Reading side-chain swaps in a minibinder against a DUF86 protein

The target is a DUF86 domain-containing protein from Paenibacillaceae, possibly one domain of a longer chain.

Target sequence: MYYVNHEQIGDRLNMIPVLSEAAEKLTAEWRGGTPDLIAMLAQERTLHLSIELVTDVGSLLIDGFLMRDASSYEDIVDILHVEGVFPDNLYAPLQQLVRLRKPLVQEYAHAGREELHPLTDKLPALLAQFRESVKQFIFKELA

The starting binder, a helical protein of 86 residues: GSDDDEEANREFQRLFDELLEAIAAVEDEAELEDARTRAEKLLRRAPPGSANERKALRAVRIVNANPEEFRREQGKVREQVRLAAQ

Backbone model:
């Protein structure tokens, strides 16, 4: 008798195509020319939203499946990994992603924003694999 | 996936739901120890590596938590039981 908020999880996962499209366009802008200020800020927003998506979905799974409480954004990823929400190969990139929260949110005045972040060009594949892994996990756990 | 597997899974879900109700109702050490015993029995019923094993392991973690953590986890279980009753 788990109470899983499928609607809120789905709403967040449904943002992945939007974030993936943004990441693809941003990657093309850096590789094909000189990105402008709007592109630099859009990269920051795209990365930030990806962090919030992963941690929001993670928190909803933790609460819905009665997993242990998280002490941090990084711990959310640890809990999901231990619980088998996503395969081992996503652990390192998801941790790298959530660790960007501090520089993007708390240290934004000192952010170096002129370079394409290594995760930006990997976001489409990373988020697609996360979405599929979450859907499979929910299906197996509620089967 | 046979009909026997489906029936065993429904029985597991019934026992799990009863365990959550028992956890929600714990007020003393005797009731907590009863919940621990029920959680261990449920774990032994679950096939290794299954979703049901994970359910049982989460319940075992809750009932073996220190008192402060148990009260927090019990609050979450009470909310789930309350929502299921609507």
């Amino acid at each position: 008798m788990y109470y899983v908020n499928h609607e809120q999880i789905g709403d967040r996962l449904n943002m992945i195509p939007v974030l993936s499209e943004a990441a693809e366009k941003l990657t093309a802008e850096w590789r094909g020319g000189t990105p402008d200020l709007i592109a630099m800020l859009a990269q920051e927003r795209t990365l930030h939203l990806s962090i919030e998506l992963v941690t929001d979905v993670g928190s909803l799974l933790i609460d819905g499946f009665l997993m242990r409480d998280a002490s941090s954004y990084e711990d959310i990823v640890d809990i999901l990994h231990v619980e088998g929400v996503f395969p081992d190969n996503l652990y390192a990139p998801l941790q790298q992603l959530v660790r960007l929260r501090k520089p993007l949110v708390q240290e934004y005045a000192h952010a170096g924003r002129e370079e394409l972040h290594p995760l930006t060009d990997k976001l489409p594949a990373l988020l697609a694999q996360f979405r599929e892994s979450v859907k499979q996990f929910i299906f197996k756990e509620l089967a | 996936g046979s009909d026997d597997d489906e029936e065993a899974n429904r029985e597991f879900q019934r026992l799990f739901d009863e365990l959550l109700e028992a956890i929600a109702a714990v007020e003393d050490e005797a009731e907590l120890e009863d919940a621990r015993t029920r959680a261990e029995k449920l774990l032994r019923r679950a096939p290794p590596g299954s979703a049901n094993e994970r359910k049982a392991l989460r319940a075992v973690r809750i009932v073996n938590a220190n008192p402060e953590e148990f009260r927090r986890e019990q609050g979450k279980v009470r909310e789930q039981v309350r929502l299921a009753a609507q």

The site on the target takes in its first residues, M1 to Y3, the stretch from D63 to D69 where a helix runs into a loop, E83, and the far end of the chain around E141. All structures and binding outcomes here are computed, not measured. Every swap is in the binder, and each mutant is compared with the reference, the best design so far.

Binder R58, in helix 3, hydrogen-bonds to target Y2, rests against F65 and forms salt bridges with E83 and E141. Is R58F a favourable change? No, it is predicted to be strongly unfavourable, and no reliable complex emerges. Phenylalanine probably fails because it offers neither a charge for the glutamates nor a hydrogen bond for the tyrosine.

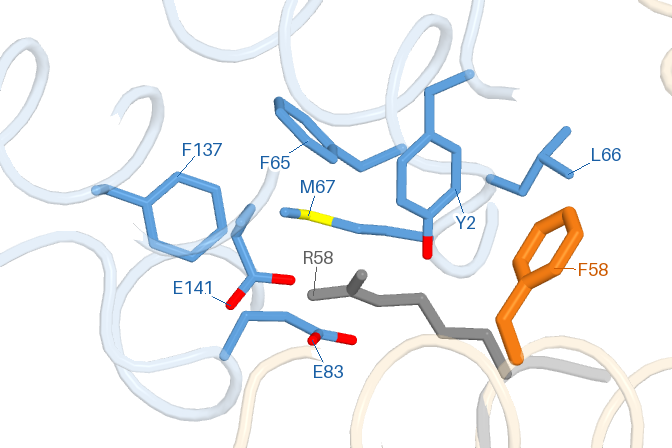
R58F overlaid on the reference pose near target Y2, F65, E83 and E141, with the old side chain gray, the new one orange and target residues blue. Only one of the repeated predictions is pictured each time, with dashes for its possible hydrogen bonds; the discussion ignores those that don't recur across predictions.

Binder F16 (helix 1) and K55 (helix 3) both lie against target Y2. Would F16M+K55R make the binder better? Probably not; it looks unchanged. The binder sits differently, with M16 making no lasting contact and R55 pairing with target D69. The new salt bridge may offset the lost packing, but the starting design remains the reference.

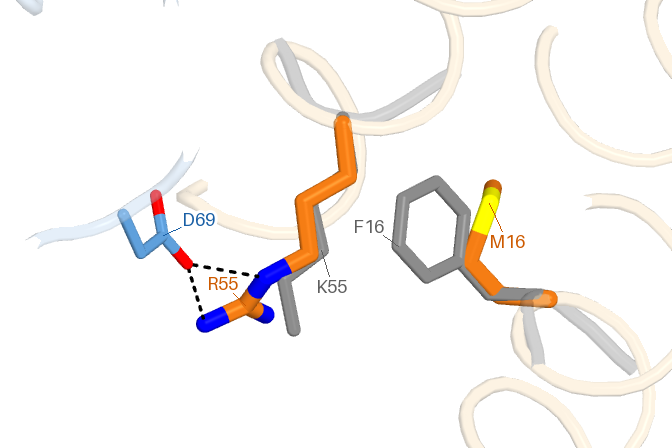
F16M+K55R near target D69, with the old binder overlaid on the mutant's pose.

Binder R61, in helix 3, hydrogen-bonds to the backbone of target L66 and leans on R68. What would you expect from R61W? Expect much weaker binding, as the model finds no convincing placement. A rigid, bulky indole probably cannot reach the loop backbone as flexible arginine does.

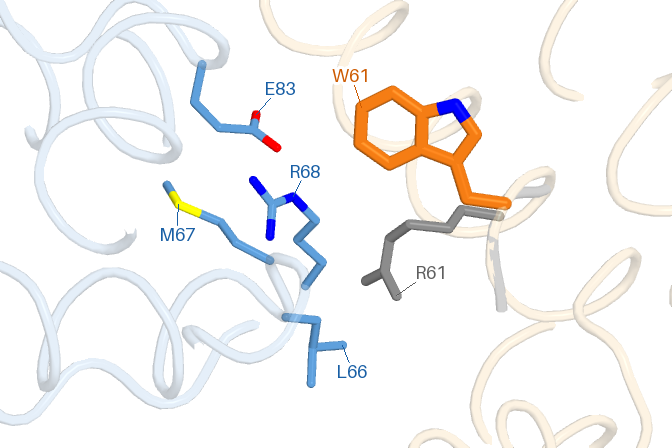
R61W beside target L66, M67, R68 and E83.

Binder V60 (helix 3) has no lasting target contact, while A84 (helix 4) touches target M1. Would V60I+A84T bind any differently? Yes, much more strongly in the prediction, and it becomes the reference. T84 touches target Y3 as well as M1, while I60 stays off the interface. Threonine may fill space that alanine leaves empty, and isoleucine may steady the binder's fold, but their contributions cannot be separated.

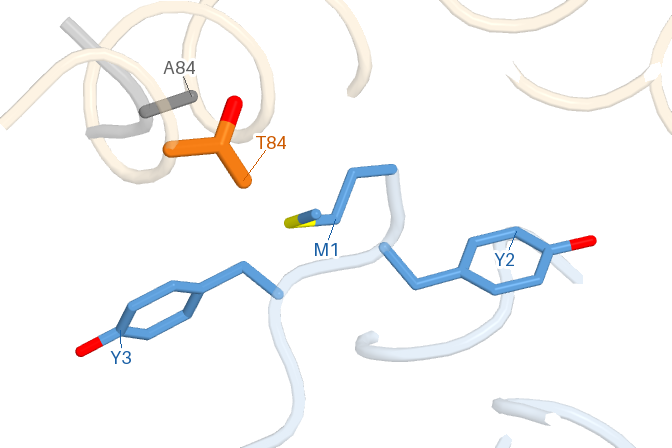
A84T beside target M1, Y2 and Y3.

Binder N9, in helix 1, grazes target A143, and R58 still engages Y2, F65, E83 and E141. Does N9Y+R58E enhance binding? No, predicted binding drops sharply, with no dependable pose. E58 would put a negative charge among target glutamates, a likely cause given the earlier R58F result, though N9Y may contribute.

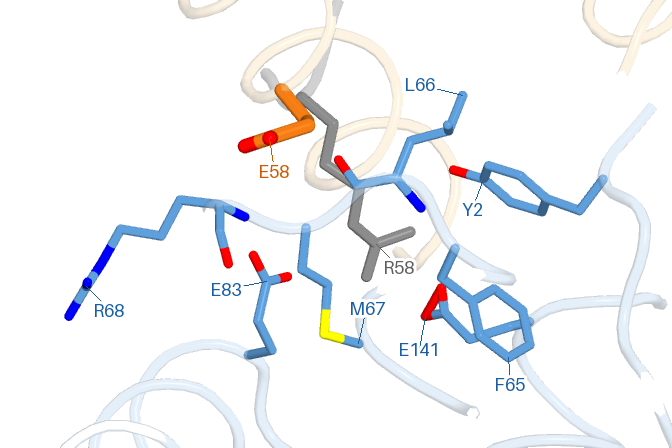
R58E overlaid on the reference pose near target Y2, F65, E83 and E141.

Binder N64, in helix 3, makes no sustained contact with the target. Is N64G favourable? It is predicted to be neutral and is not kept. The glycine makes no contact either, and although glycine often loosens helices, no cost shows here.

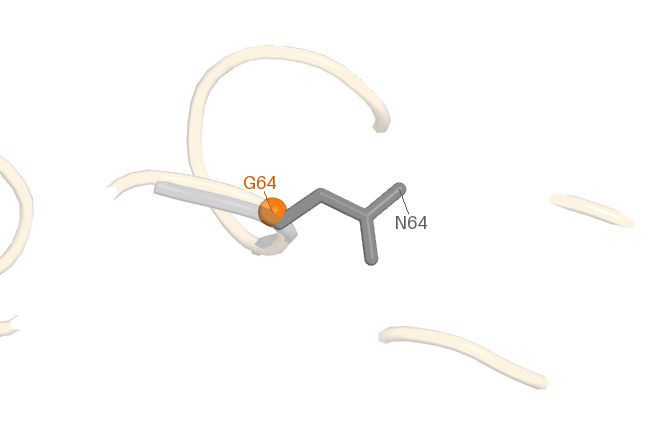
N64G, with no target residue close enough to draw.

Binder R72 and K76, in helix 4, both form salt bridges with target D69. Would R72A+K76D make the binder better? Probably not; it looks far worse, and the model cannot settle on a complex. Removing one positive charge and reversing the other likely turns attraction to D69 into repulsion, though the share of each swap is unknown.

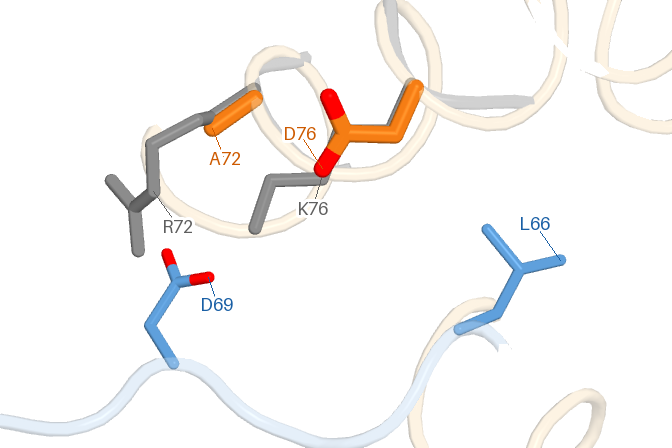
R72A+K76D overlaid on the reference pose near target L66 and D69.

In the current reference, binder R61 hydrogen-bonds to the backbone of both target L66 and M67 and still leans on R68. What would you expect from R61W in this background? Expect much weaker binding again, with no trustworthy pose. V60I+A84T evidently does not make up for losing arginine's hold on the loop.

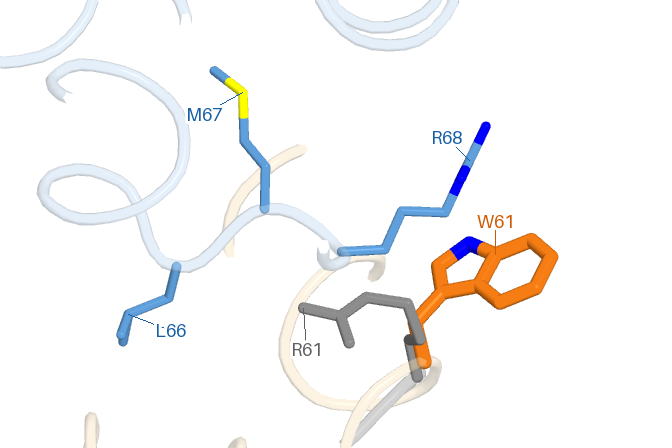
R61W beside target L66, M67 and R68.

Binder Q13, in helix 1, only brushes target A143. Would Q13N bind any differently? No, essentially no differently in the model, so the reference stands. The shorter amide brushes the same residue, and elsewhere binder L20 comes to touch target L66. This edge of the interface seems to contribute little.

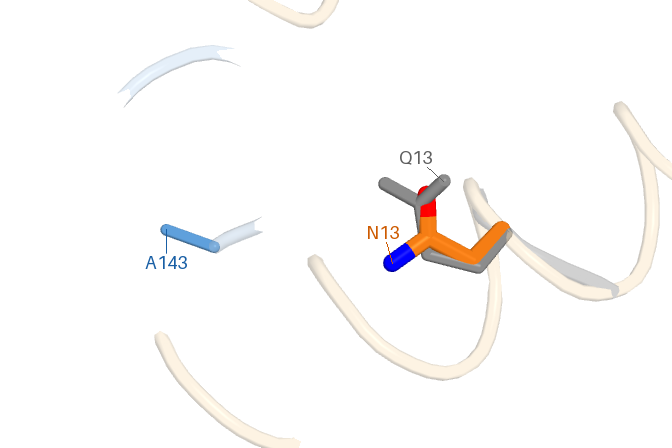
Q13N near target A143.

In helix 4, binder Q80 nestles against target Y2, Y3 and L66 and hydrogen-bonds to the backbone of Y3, D63 and G64, while T84 touches M1 and Y3. Does Q80N+T84Q enhance binding? No, it is predicted to reduce binding. N80 keeps only the contact with Y3, whereas Q84 keeps threonine's partners and adds a hydrogen bond to the Y2 backbone. Asparagine is probably too short to reach glutamine's backbone partners, a loss the new bond seems not to repay.

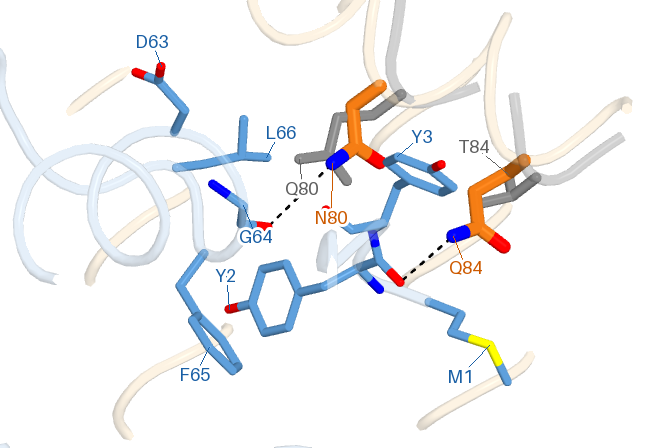
Q80N+T84Q among target M1, Y2, Y3, D63, G64 and L66.

Binder D17, in helix 1, sits against target M1 and hydrogen-bonds to its backbone. Is D17Y favourable? No, it is predicted to be very unfavourable, leaving no credible complex. A small carboxylate suits the backbone at the start of a chain, where a tyrosine ring probably loses the bond and crowds the space.

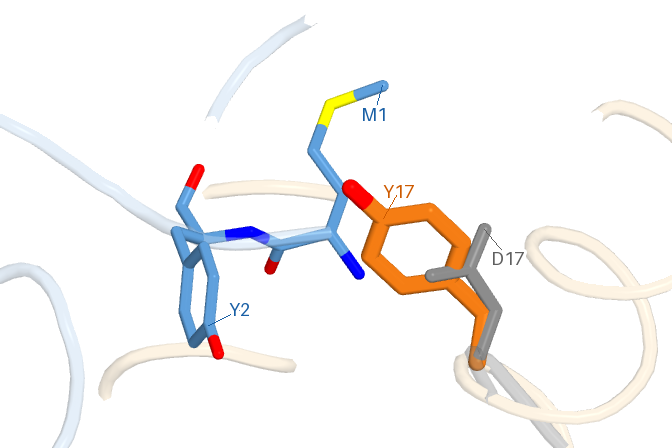
D17Y overlaid on the reference pose near target M1 and Y2.

Binder Q80 lies among target Y2, Y3 and L66, bonded to the backbone of Y3, D63 and G64. Would Q80F make the binder better? Probably not; it looks far worse, and the placement becomes uncertain. The neighbours might seem to invite a ring, but phenylalanine cannot hydrogen-bond. Taken with the Q80N mutant, this suggests a need for both glutamine's amide and its length.

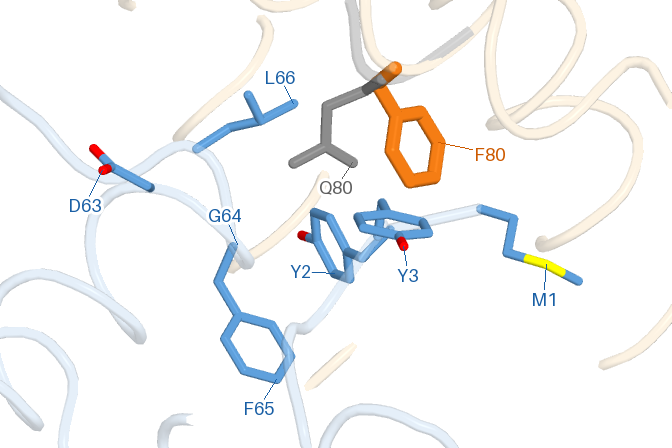
Q80F overlaid on the reference pose near target Y2, Y3, D63, G64 and L66.

Binder R54, in helix 3, lies along target E141 and forms a salt bridge with it. What would you expect from R54K? Expect much weaker binding. The modelled binder shifts, with K54 touching target Y2 and L66 and pairing with D63. Positive charge alone seems insufficient; arginine's longer reach and broad guanidinium group may be what holds E141.

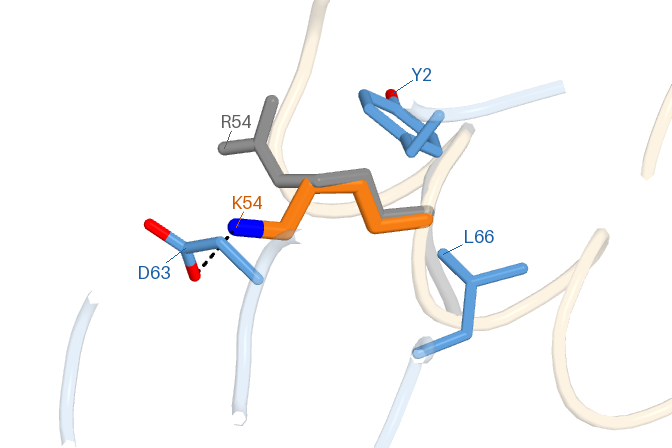
R54K near target Y2, D63 and L66, with the old binder overlaid on the mutant's pose.

Binder N9 skims target A143, and K76 pairs with target D69. Would N9S+K76D bind any differently? Yes, far more weakly by prediction, with no clear pose. K76D is never tested alone, but both mutants carrying it fare badly, which points to repulsion from D69 even with binder R72 present.

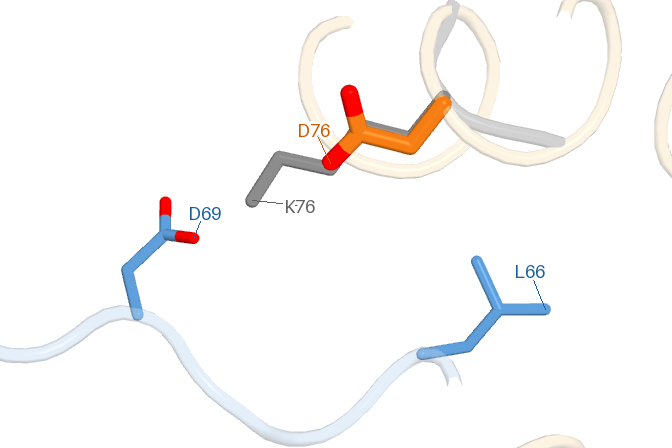
K76D overlaid on the reference pose near target L66 and D69.

Binder R61 bonds to the backbone of target L66 and M67 and rests on R68, while V77, in helix 4, lightly touches L66. Does R61M+V77A enhance binding? No, computed binding falls steeply, and no firm pose is found. Methionine is flexible but donates no side-chain hydrogen bond, so bulk may not be tryptophan's only problem at this position. V77A could add to the loss.

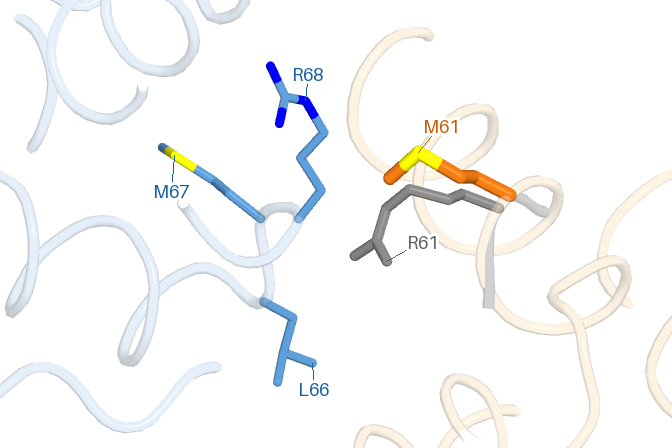
R61M overlaid on the reference pose near target L66, M67 and R68.

Binder E73, in helix 4, sits close to target D69, which carries the same charge. Is E73A favourable? Yes, it is predicted to be favourable, and it joins V60I+A84T in the new reference. A73 makes no lasting contact, but binder K76 now pairs with target D63 as well as D69. Removing the carboxylate probably relieves repulsion and may free the lysine.

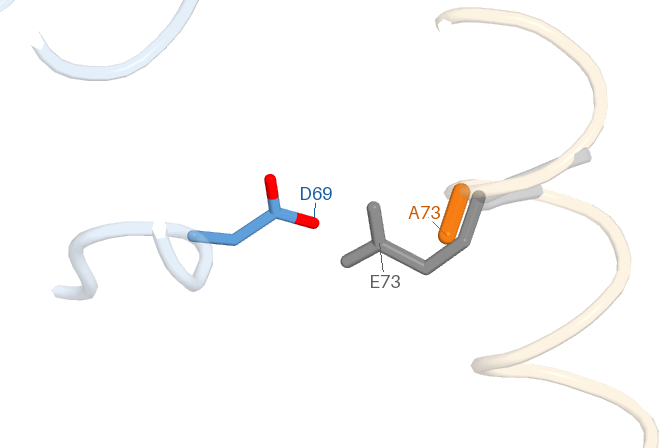
E73A near target D69.

Binder N9 still makes only glancing contact with target A143. Would N9H make the binder better? Probably not; it looks unchanged and is not kept. H9 gains a hydrogen bond to the A143 backbone, but an exposed bond at a chain end may be worth little. This tolerance fits the idea that R58E and K76D drove the losses in the earlier N9 mutants.

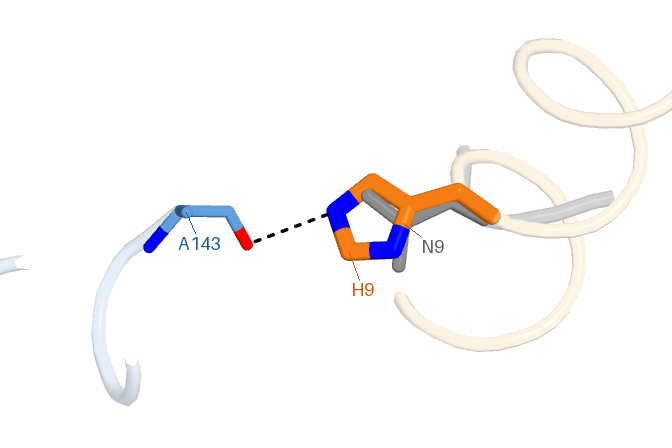
N9H near target A143.

Neither binder Q13 (helix 1) nor binder E68 (helix 4) holds a steady target contact in this reference. What would you expect from Q13N+E68R? Expect roughly unchanged binding, so the reference stays. N13 just reaches target A143, and the binder's new R68 finds no partner. The charge reversal probably lies too far from the target's acidic residues to matter.

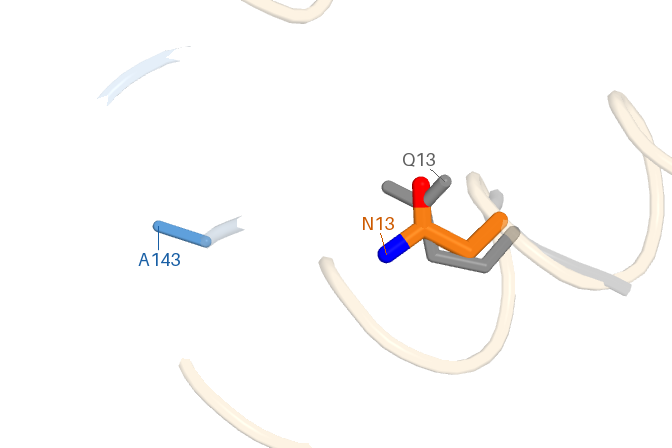
Q13N near target A143.

The best design overall carries V60I+E73A+A84T, has a confidently modelled interface and is predicted to bind far better than the start.

Final sequence: GSDDDEEANREFQRLFDELLEAIAAVEDEAELEDARTRAEKLLRRAPPGSANERKALRAIRIVNANPEEFRRAQGKVREQVRLTAQ

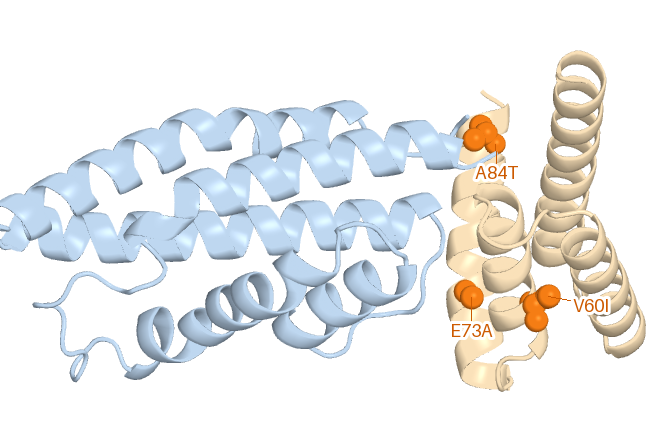
The whole final complex, with the target pale blue, the binder pale orange and the side chains that differ from the start as orange spheres.

The predictions favour a binder that meets this target's acidic side chains with positive charge and its exposed backbone with hydrogen bonds. In helix 3, that means arginine at 54 for target E141, at 58 for E83, E141 and Y2, and at 61 for the backbone of L66 and M67. In helix 4, it means positive R72 and K76 facing target D69, small neutral alanine at 73, and glutamine at 80 reaching the backbone of Y3, D63 and G64. Target M1 is well served by binder D17 and by T84, which also touches Y3 and is favoured together with I60.

The predictions argue against aromatic rings at binder positions 17, 58, 61 and 80, against acidic residues near target D69 or the glutamates, and against shorter look-alikes at 54 and probably 80. Binder positions 9, 13, 64 and 68 tolerate some change but show no predicted gain.